Client: How does a nanobody grip a short stretch of strand and its flanking loops, where greasy side chains sit among charged ones? That is the problem posed by this lipoyl-binding domain-containing protein from Chloroflexota.
Target: MATLVFMPKLGTPVEEGVIRKWLVKEGERVARYQPIAEIAFAKVDSEVVAPATGVLLKHCYPQGANVAVGKPIALIGDEGEPIPEAC
Starting nanobody: QVQLVESGGGSVQAGGSLRLSCAASGTVDSISEWGWFRQAPGKEREGVAALNYRNHFIYYADSVKGRFTVSLDNAKNTVYLQMNSLKPEDTALYYCAATDNSSKSILDVNEFQYWGQGTQVTVSA

Here is the predicted structure of the unmutated complex.
């Protein structure tokens, strides 16, 4: 079953962030806690880390996209695992 | 109870690199966030970088962004701070910190429950 990666809440009232850069390409393996994206919220820059070990199956949004907190931004799972519609 | 032990401090020339380690023991499964902090003589303790397990992000202070990198060895319950392109203003006592609470503020000293003893980093011009 694929694991969803969400645009995180950074402990501020900011409601959306920009995906500045994808650090991991679709099809590449990631380890839990490995950085997979650089994101920006107004004046706060951060890196999203993988919540699970697996294959990065899909980027839900392209680099440069403005994405609301709590929206899925990536999928991690096993090679060949079905990709859910949530992304 | 979580116990934190820092290591890896030392003296380097400007432009050099150091890697700090923070090994955790005790009830480590309860940790929701790790932080690196530093305190220079005569200054307040300031946040350097954080790794948030609950919300799956890493944050860096502007003064170290692009130069410092946090990483985790989950098997060893050890967080690292790779410090590159060191500057004299990076000279400080560096602390590892952890908390089992949901942080409301990024790199806020008051949000962290567990602290290491600190390891000294000295950068010569």
């Amino acid at each position: 079953m694929a694991t969803l990666v969400f645009m995180p809440k950074l402990g501020t009232p900011v409601e959306e962030g920009v995906i500045r850069k994808w650090l991991v390409k679709e099809g590449e393996r990631v380890a839990r806690y490995q950085p997979i994206a650089e994101i920006a919220f107004a004046k706060v820059d951060s890196e999203v880390v993988a919540p699970a070990t697996g294959v990065l199956l899909k980027h839900c949004y392209p680099q440069g996209a403005n994405v609301a907190v709590g929206k899925p931004i990536a999928l991690i799972g096993d090679e060949g695992e079905p990709i859910p519609e949530a992304c | 109870q979580v116990q934190l032990v820092e290591s890896g401090g030392g003296s380097v020339q400007a432009g050099g690199s150091l890697r700090l380690s923070c090994a955790a023991s005790g009830t480590v499964d309860s940790i929701s966030e790790w932080g690196w902090f530093r305190q220079a003589p005569g200054k307040e303790r300031e946040g350097v970088a954080a790794l948030n397990y609950r919300n799956h992000f890493i944050y860096y202070a502007d003064s170290v962004k692009g130069r410092f990198t946090v990483s985790l060895d989950n098997a060893k319950n050890t967080v690292y701070l790779q410090m590159n392109s060191l500057k004299p203003e990076d000279t400080a006592l560096y602390y590892c910190a952890a908390t089992d609470n949901s942080s409301k503020s990024i790199l806020d000293v008051n949000e962290f429950q567990y602290w290491g003893q600190g390891t000294q980093v000295t950068v010569s011009a």

Consultant: Each substitution tests an answer against the parent sequence, the best design so far. Every structure and binding effect here is predicted, with nothing measured. Numbering is sequential along each chain, without antibody conventions.

Client: The starting nanobody has no reliable placement on the target, so its contacts are unknown. What does H56->K in CDR2 do?

Consultant: It ranks worse and is dropped. The placement stays uncertain, so no contact explains the result.

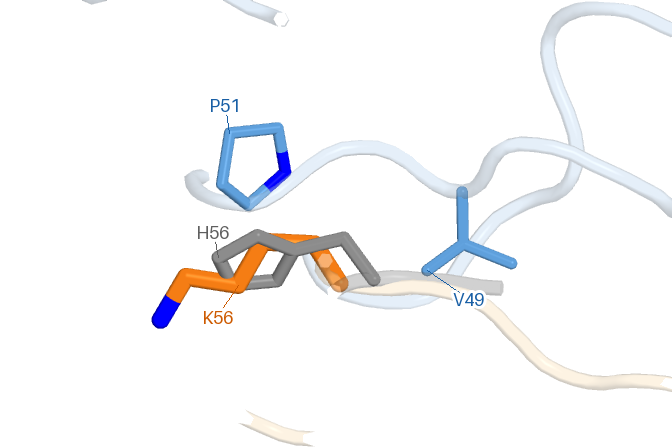
H56->K near target V49 and P51, with the old side chain gray, the new one orange and target residues blue. Only one of the repeated predictions is pictured each time, with dashes for its possible hydrogen bonds; a bond that most other predictions lack is treated as absent in the text.

Client: What about Y53->G and Y59->R in CDR2, with I106->M in CDR3?

Consultant: Predicted binding is reduced, again without a trustworthy pose. The three cannot be judged separately, and none is kept.

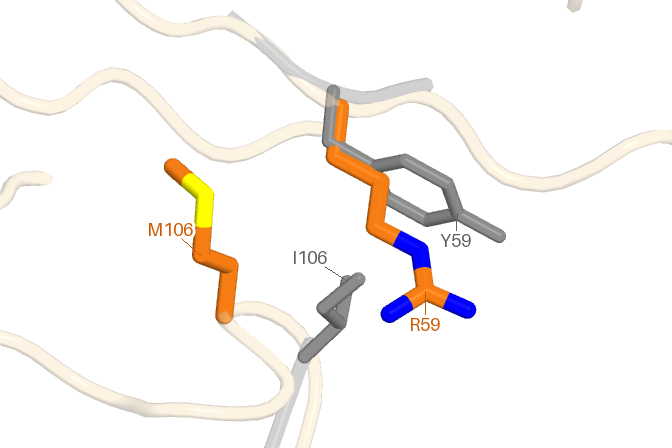
Y59->R and I106->M, with the old binder laid onto the new pose and no target residue close enough to draw.

Client: And N55->R, also in the unplaced CDR2?

Consultant: This variant is expected to be a stronger binder and becomes the parent sequence. A defined pose appears, with R55 hydrogen-bonding to the backbone of target K9. Arginine's reach may help it find that loop.

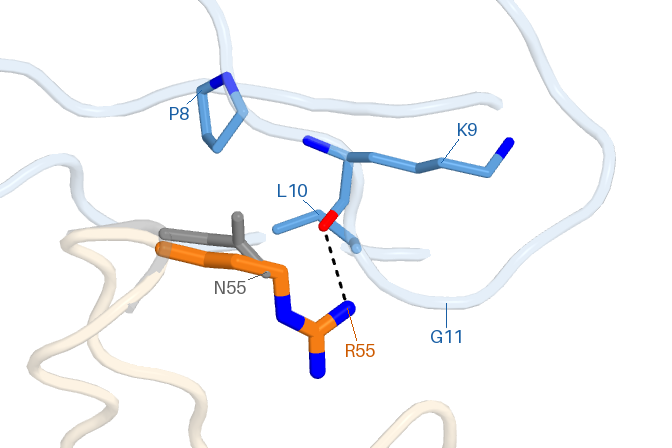
N55->R beside target P8, K9, L10 and G11.

Client: Binder H56 now rests on target P51 and shares a backbone hydrogen bond with target V49. How does H56->T fare?

Consultant: It ranks far worse and is discarded. The pose becomes uncertain again. Threonine has the same backbone groups, so the missing ring is the likelier cause.

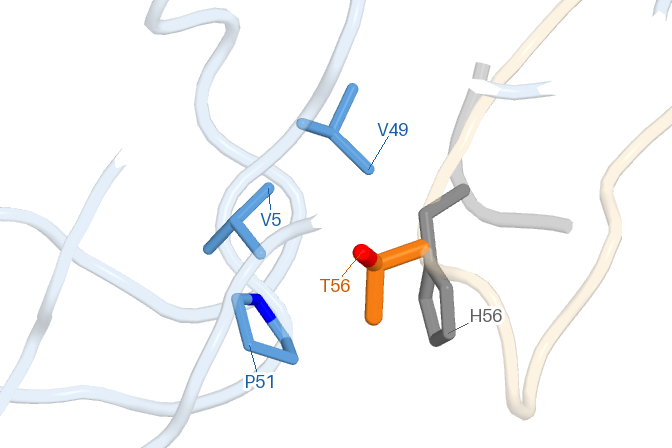
H56->T with target V5, V49 and P51.

Client: And H56->F, replacing that same ring?

Consultant: Predicted binding is improved, and F56 is kept. It preserves the backbone bond and lies against target Y33, V49 and P51. A flat, nonpolar ring probably suits this hydrophobic patch better than polar histidine.

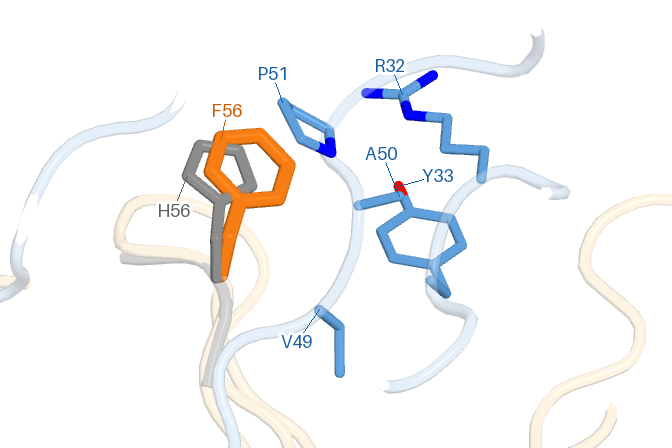
H56->F among target R32, Y33, V49, A50 and P51.

Client: Binder Y59 touches target V44, while K104 in CDR3 has no lasting contact. What of Y59->L with K104->D?

Consultant: The pair is expected to enhance affinity, and both carry forward. L59 meets target L10 and S46, D104 meets target G11, and binder Y60 settles against target E47. Binder K65 also nears the like-charged target R20. Either substitution could be responsible for the gain.

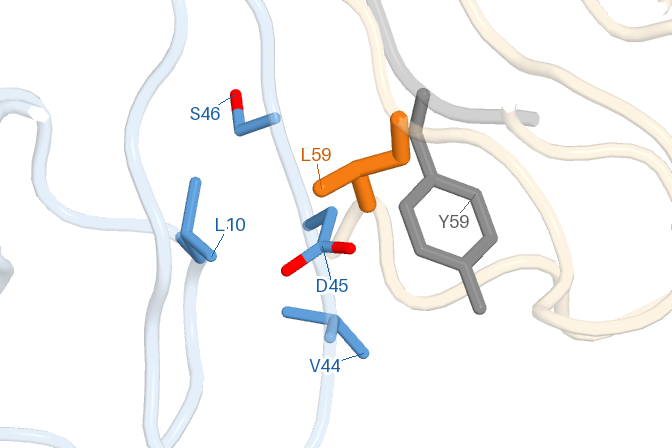
Y59->L beside target L10, V44, D45 and S46.

Client: Binder W34 in CDR1 makes no steady contact. What happens with W34->V?

Consultant: It ranks better and joins the parent sequence. V34 makes no steady contact either, so any explanation is indirect, perhaps a change in how the binding loops sit.

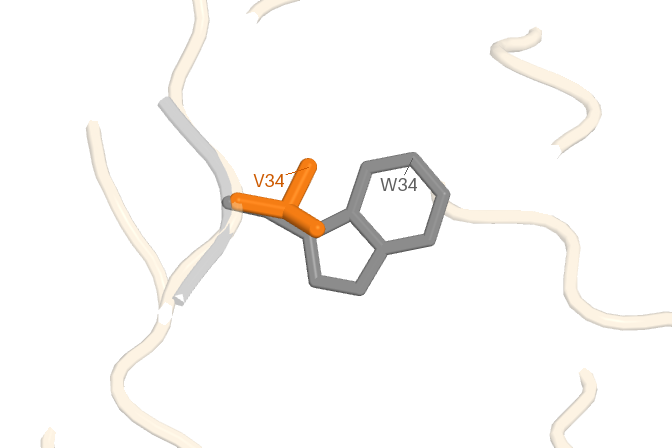
W34->V, with no target residue close enough to draw.

Client: How about F56->W, where the binder's ring covers target Y33, V49 and P51?

Consultant: That is predicted to weaken binding, so F56 stays. Tryptophan keeps those contacts and adds target R32, but binder L59 leaves target L10 and binder Y60 loses a hydrogen bond to target E47. The larger ring may displace the rest of CDR2.

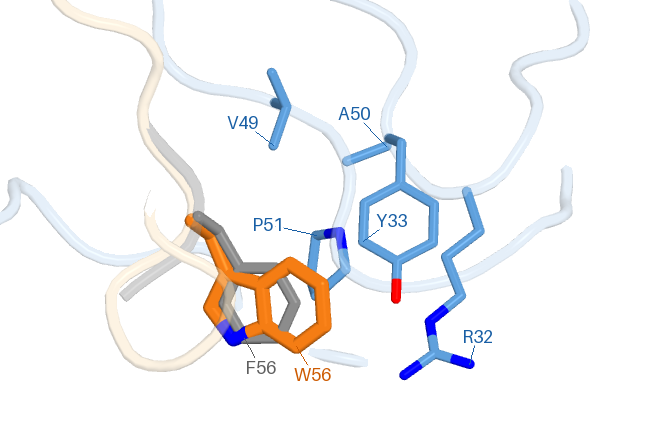
F56->W among target R32, Y33, V49, A50 and P51.

Client: Binder I58 bonds through its backbone to target S46 and E47 and touches V49, while binder L59 touches target L10 and S46. What do I58->V and L59->F do?

Consultant: Predicted binding is essentially unchanged, and neither is adopted. V58 retains the backbone bonds but loses target V49, and F59 shifts to target V44. Binder Y53 and Y60 lose contacts too. The surviving backbone pairing may be what cushions these losses.

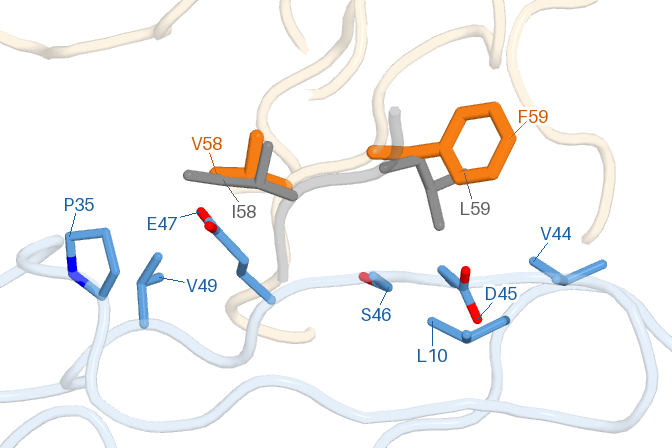
I58->V and L59->F with target L10, P35, V44 to E47, and V49.

Client: Binder Y53 leans on target Y33. What about Y53->L?

Consultant: It is expected to be a stronger binder and is kept. L53 still touches target Y33 and adds a hydrogen bond to it from its backbone, while binder L51 reaches target V49. The smaller side chain plausibly lets the loop sit closer.

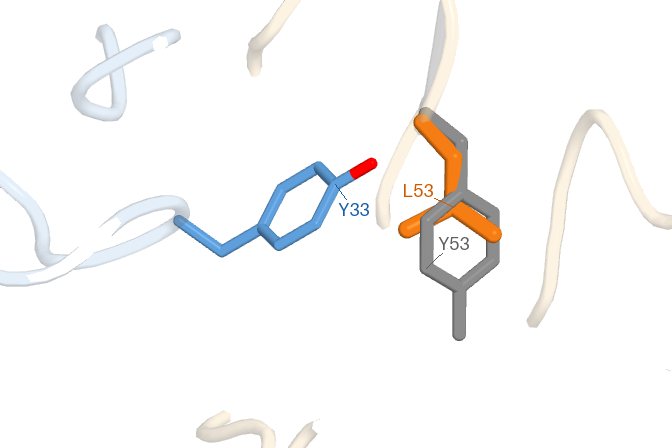
Y53->L against target Y33.

Client: And S103->V, at a CDR3 position with no steady contact?

Consultant: It ranks about the same and is set aside. Valine finds no lasting partner either.

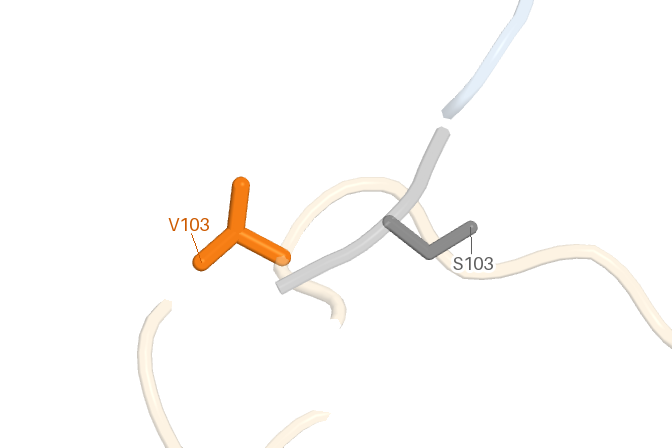
S103->V, with no target residue close enough to draw.

Client: Binder D104 touches target G11, and their backbones share a hydrogen bond. What does D104->E do?

Consultant: Predicted binding is about level, so D104 remains. E104 touches target G11 without the bond, and binder R55 loses its bond to target K9. Neither bond seems essential.

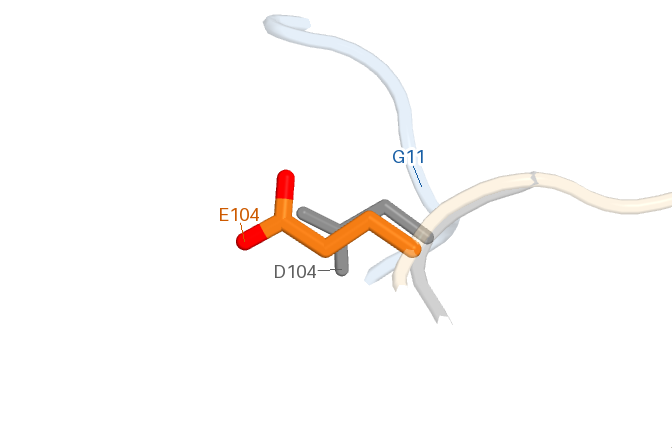
D104->E next to target G11.

Client: What about I58->Y, replacing the binder isoleucine that touches target V49 and pairs with S46 and E47?

Consultant: It ranks much the same, and I58 stays. Tyrosine keeps those interactions, touches target P35 and bonds to the backbone of target Y33. Binder F56 and Y60 gain contacts, while L51, L53 and L59 lose some, so the changes may cancel.

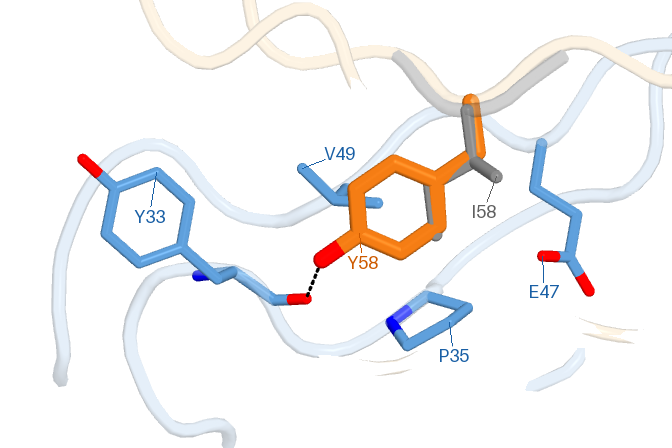
I58->Y with target Y33, P35, E47 and V49.

Client: Binder L59 currently touches target L10, V44 and S46, while E33 in CDR1 and S103 have no steady partners. How does E33->A with L59->R and S103->V fare?

Consultant: Predicted binding is improved, and all three are kept. R59 lies against target V44 and hydrogen-bonds to the backbone of D45. A33 and V103 make no steady contact, and binder L53, R55 and Y60 lose hydrogen bonds. S103->V alone was neutral, which points toward the other two without separating them. Both make the binder more positive, which may suit a strand carrying target D45 and E47.

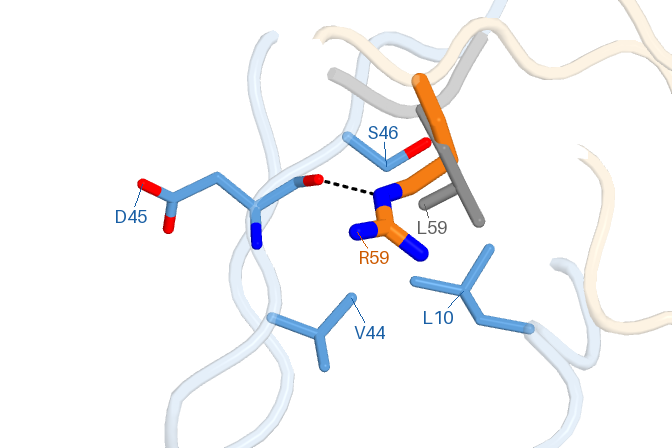
L59->R beside target L10, V44, D45 and S46.

Client: Binder R55 now only grazes target P8 and K9, and binder F57 sits on target P8 and L10. What about R55->Y with F57->Y?

Consultant: Predicted binding is effectively unchanged, so the parent sequence stands. Y55 brushes target P8 and Y57 keeps the phenylalanine's partners, though binder L51 and D104 lose contact. Arginine at 55 appears replaceable in this setting.

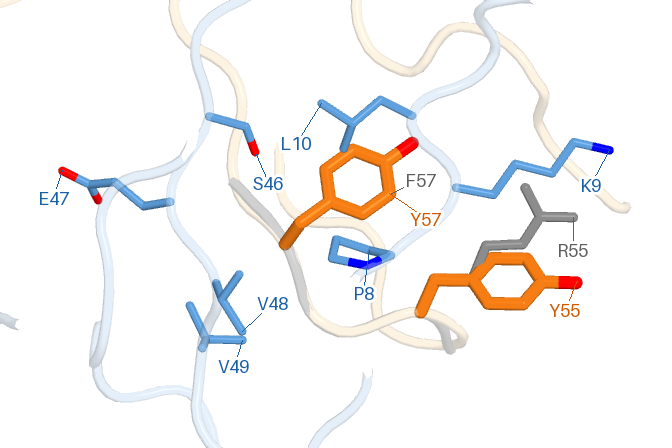
R55->Y and F57->Y with target P8 to L10 and S46 to V49.

Client: Binder I58 still touches target V49 and pairs with S46 and E47. What does I58->Y do in this parent sequence?

Consultant: Here it ranks far worse and is rejected. Tyrosine makes the same contacts as before, and binder L51 again loses target V49, so the contacts don't explain the difference. The three intervening substitutions may leave the loop less able to adjust.

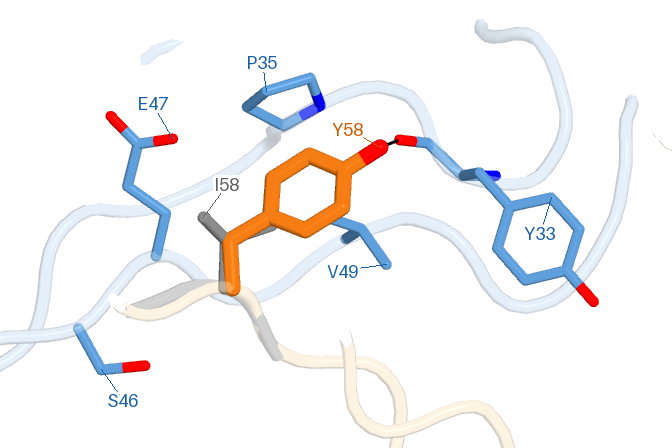
I58->Y with target Y33, P35, S46, E47 and V49.

Client: And F57->W, at the binder ring resting on target P8 and L10?

Consultant: It is expected to reduce affinity sharply, so F57 stays. Tryptophan keeps both contacts and bonds to the backbone of target K9, and binder L53 regains its bond to target Y33. Those gains cannot account for the drop, though the bulkier ring may fit poorly.

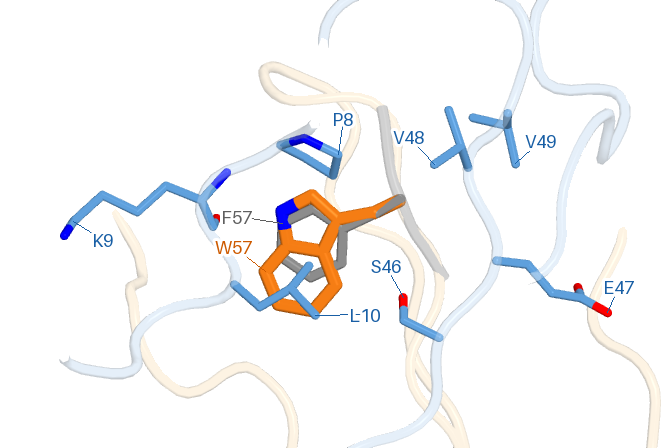
F57->W with target P8 to L10 and S46 to V49.

Client: Binder I58 and R59 run along the target strand, contacting V44 to E47 and V49. What happens with I58->P and R59->N?

Consultant: The variant is expected to be a much weaker binder and is dropped. No dependable pose remains. Proline lacks the backbone NH used in strand pairing, which makes it a likely cause, although asparagine may contribute.

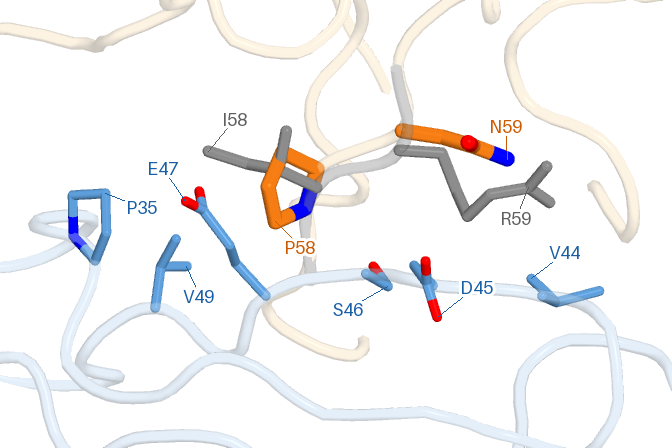
I58->P and R59->N with target P35, V44 to E47, and V49.

Client: Binder F56 covers target Y33, V49 and P51, and binder F57 covers target P8 and L10. What about F56->L with F57->V?

Consultant: Predicted binding is greatly reduced, and both rings stay. The smaller side chains touch the same residues, and binder R55 and Y60 regain hydrogen bonds, but I58 loses its bond to target S46. Aliphatic groups probably cover these patches less fully, though the two substitutions cannot be separated.

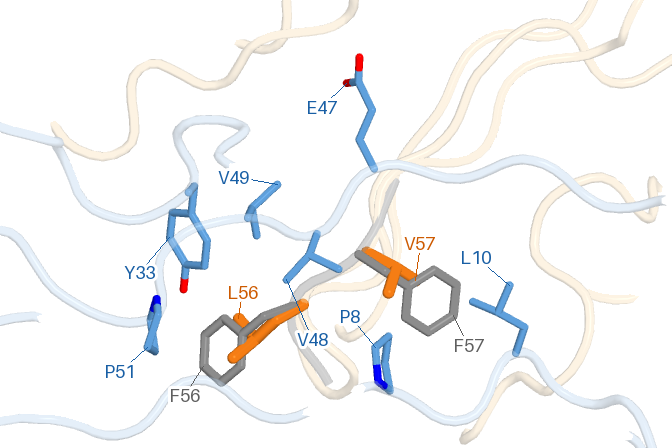
F56->L and F57->V with target P8, L10, Y33, E47 to V49, and P51.

Client: Which design comes out best overall?

Consultant: The one carrying E33->A, W34->V, Y53->L, N55->R, H56->F, Y59->R, K104->D and S103->V. It ranks far better than the start, and its predicted interface is confident.
Final nanobody: QVQLVESGGGSVQAGGSLRLSCAASGTVDSISAVGWFRQAPGKEREGVAALNLRRFFIRYADSVKGRFTVSLDNAKNTVYLQMNSLKPEDTALYYCAATDNSVDSILDVNEFQYWGQGTQVTVSA

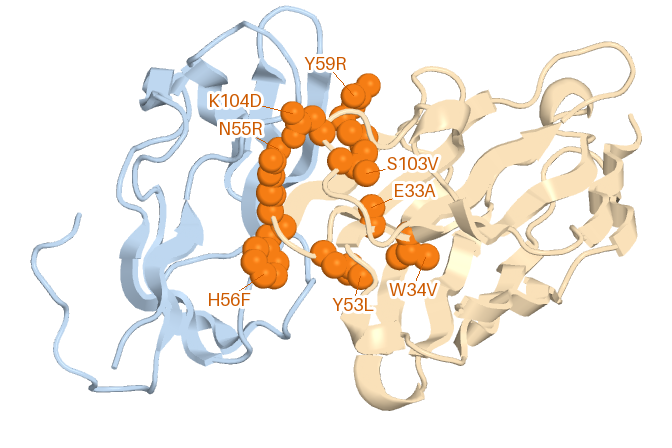
The whole final complex, with the target pale blue, the binder pale orange and side chains that differ from the start as orange spheres.

Client: So what does this target want from a binder?

Consultant: The predictions favor a CDR2 that pairs with the target strand, through the backbones of binder 56 and 58 against target V49, E47 and S46. They favor phenylalanine at binder 56 over target Y33, V49 and P51, and phenylalanine or perhaps tyrosine at 57 over target P8 and L10. Compact hydrophobic residues suit binder 53 and 58, and the best design has arginine at 59 beside target V44 and D45.

Around that core, binder L51, L72 and N74 lean on target Y33, binder K65 forms a salt bridge with target D45, and binder D104 touches target G11. Valine is preferred to tryptophan at binder 34, despite making no steady contact.

The predictions argue against tryptophan at binder 56 or 57, lysine or threonine at 56, and shrinking both rings together. Tyrosine at 58 is risky, and proline there probably breaks the pairing. Extra contacts alone are a poor guide, since fit along the whole loop appears to matter more.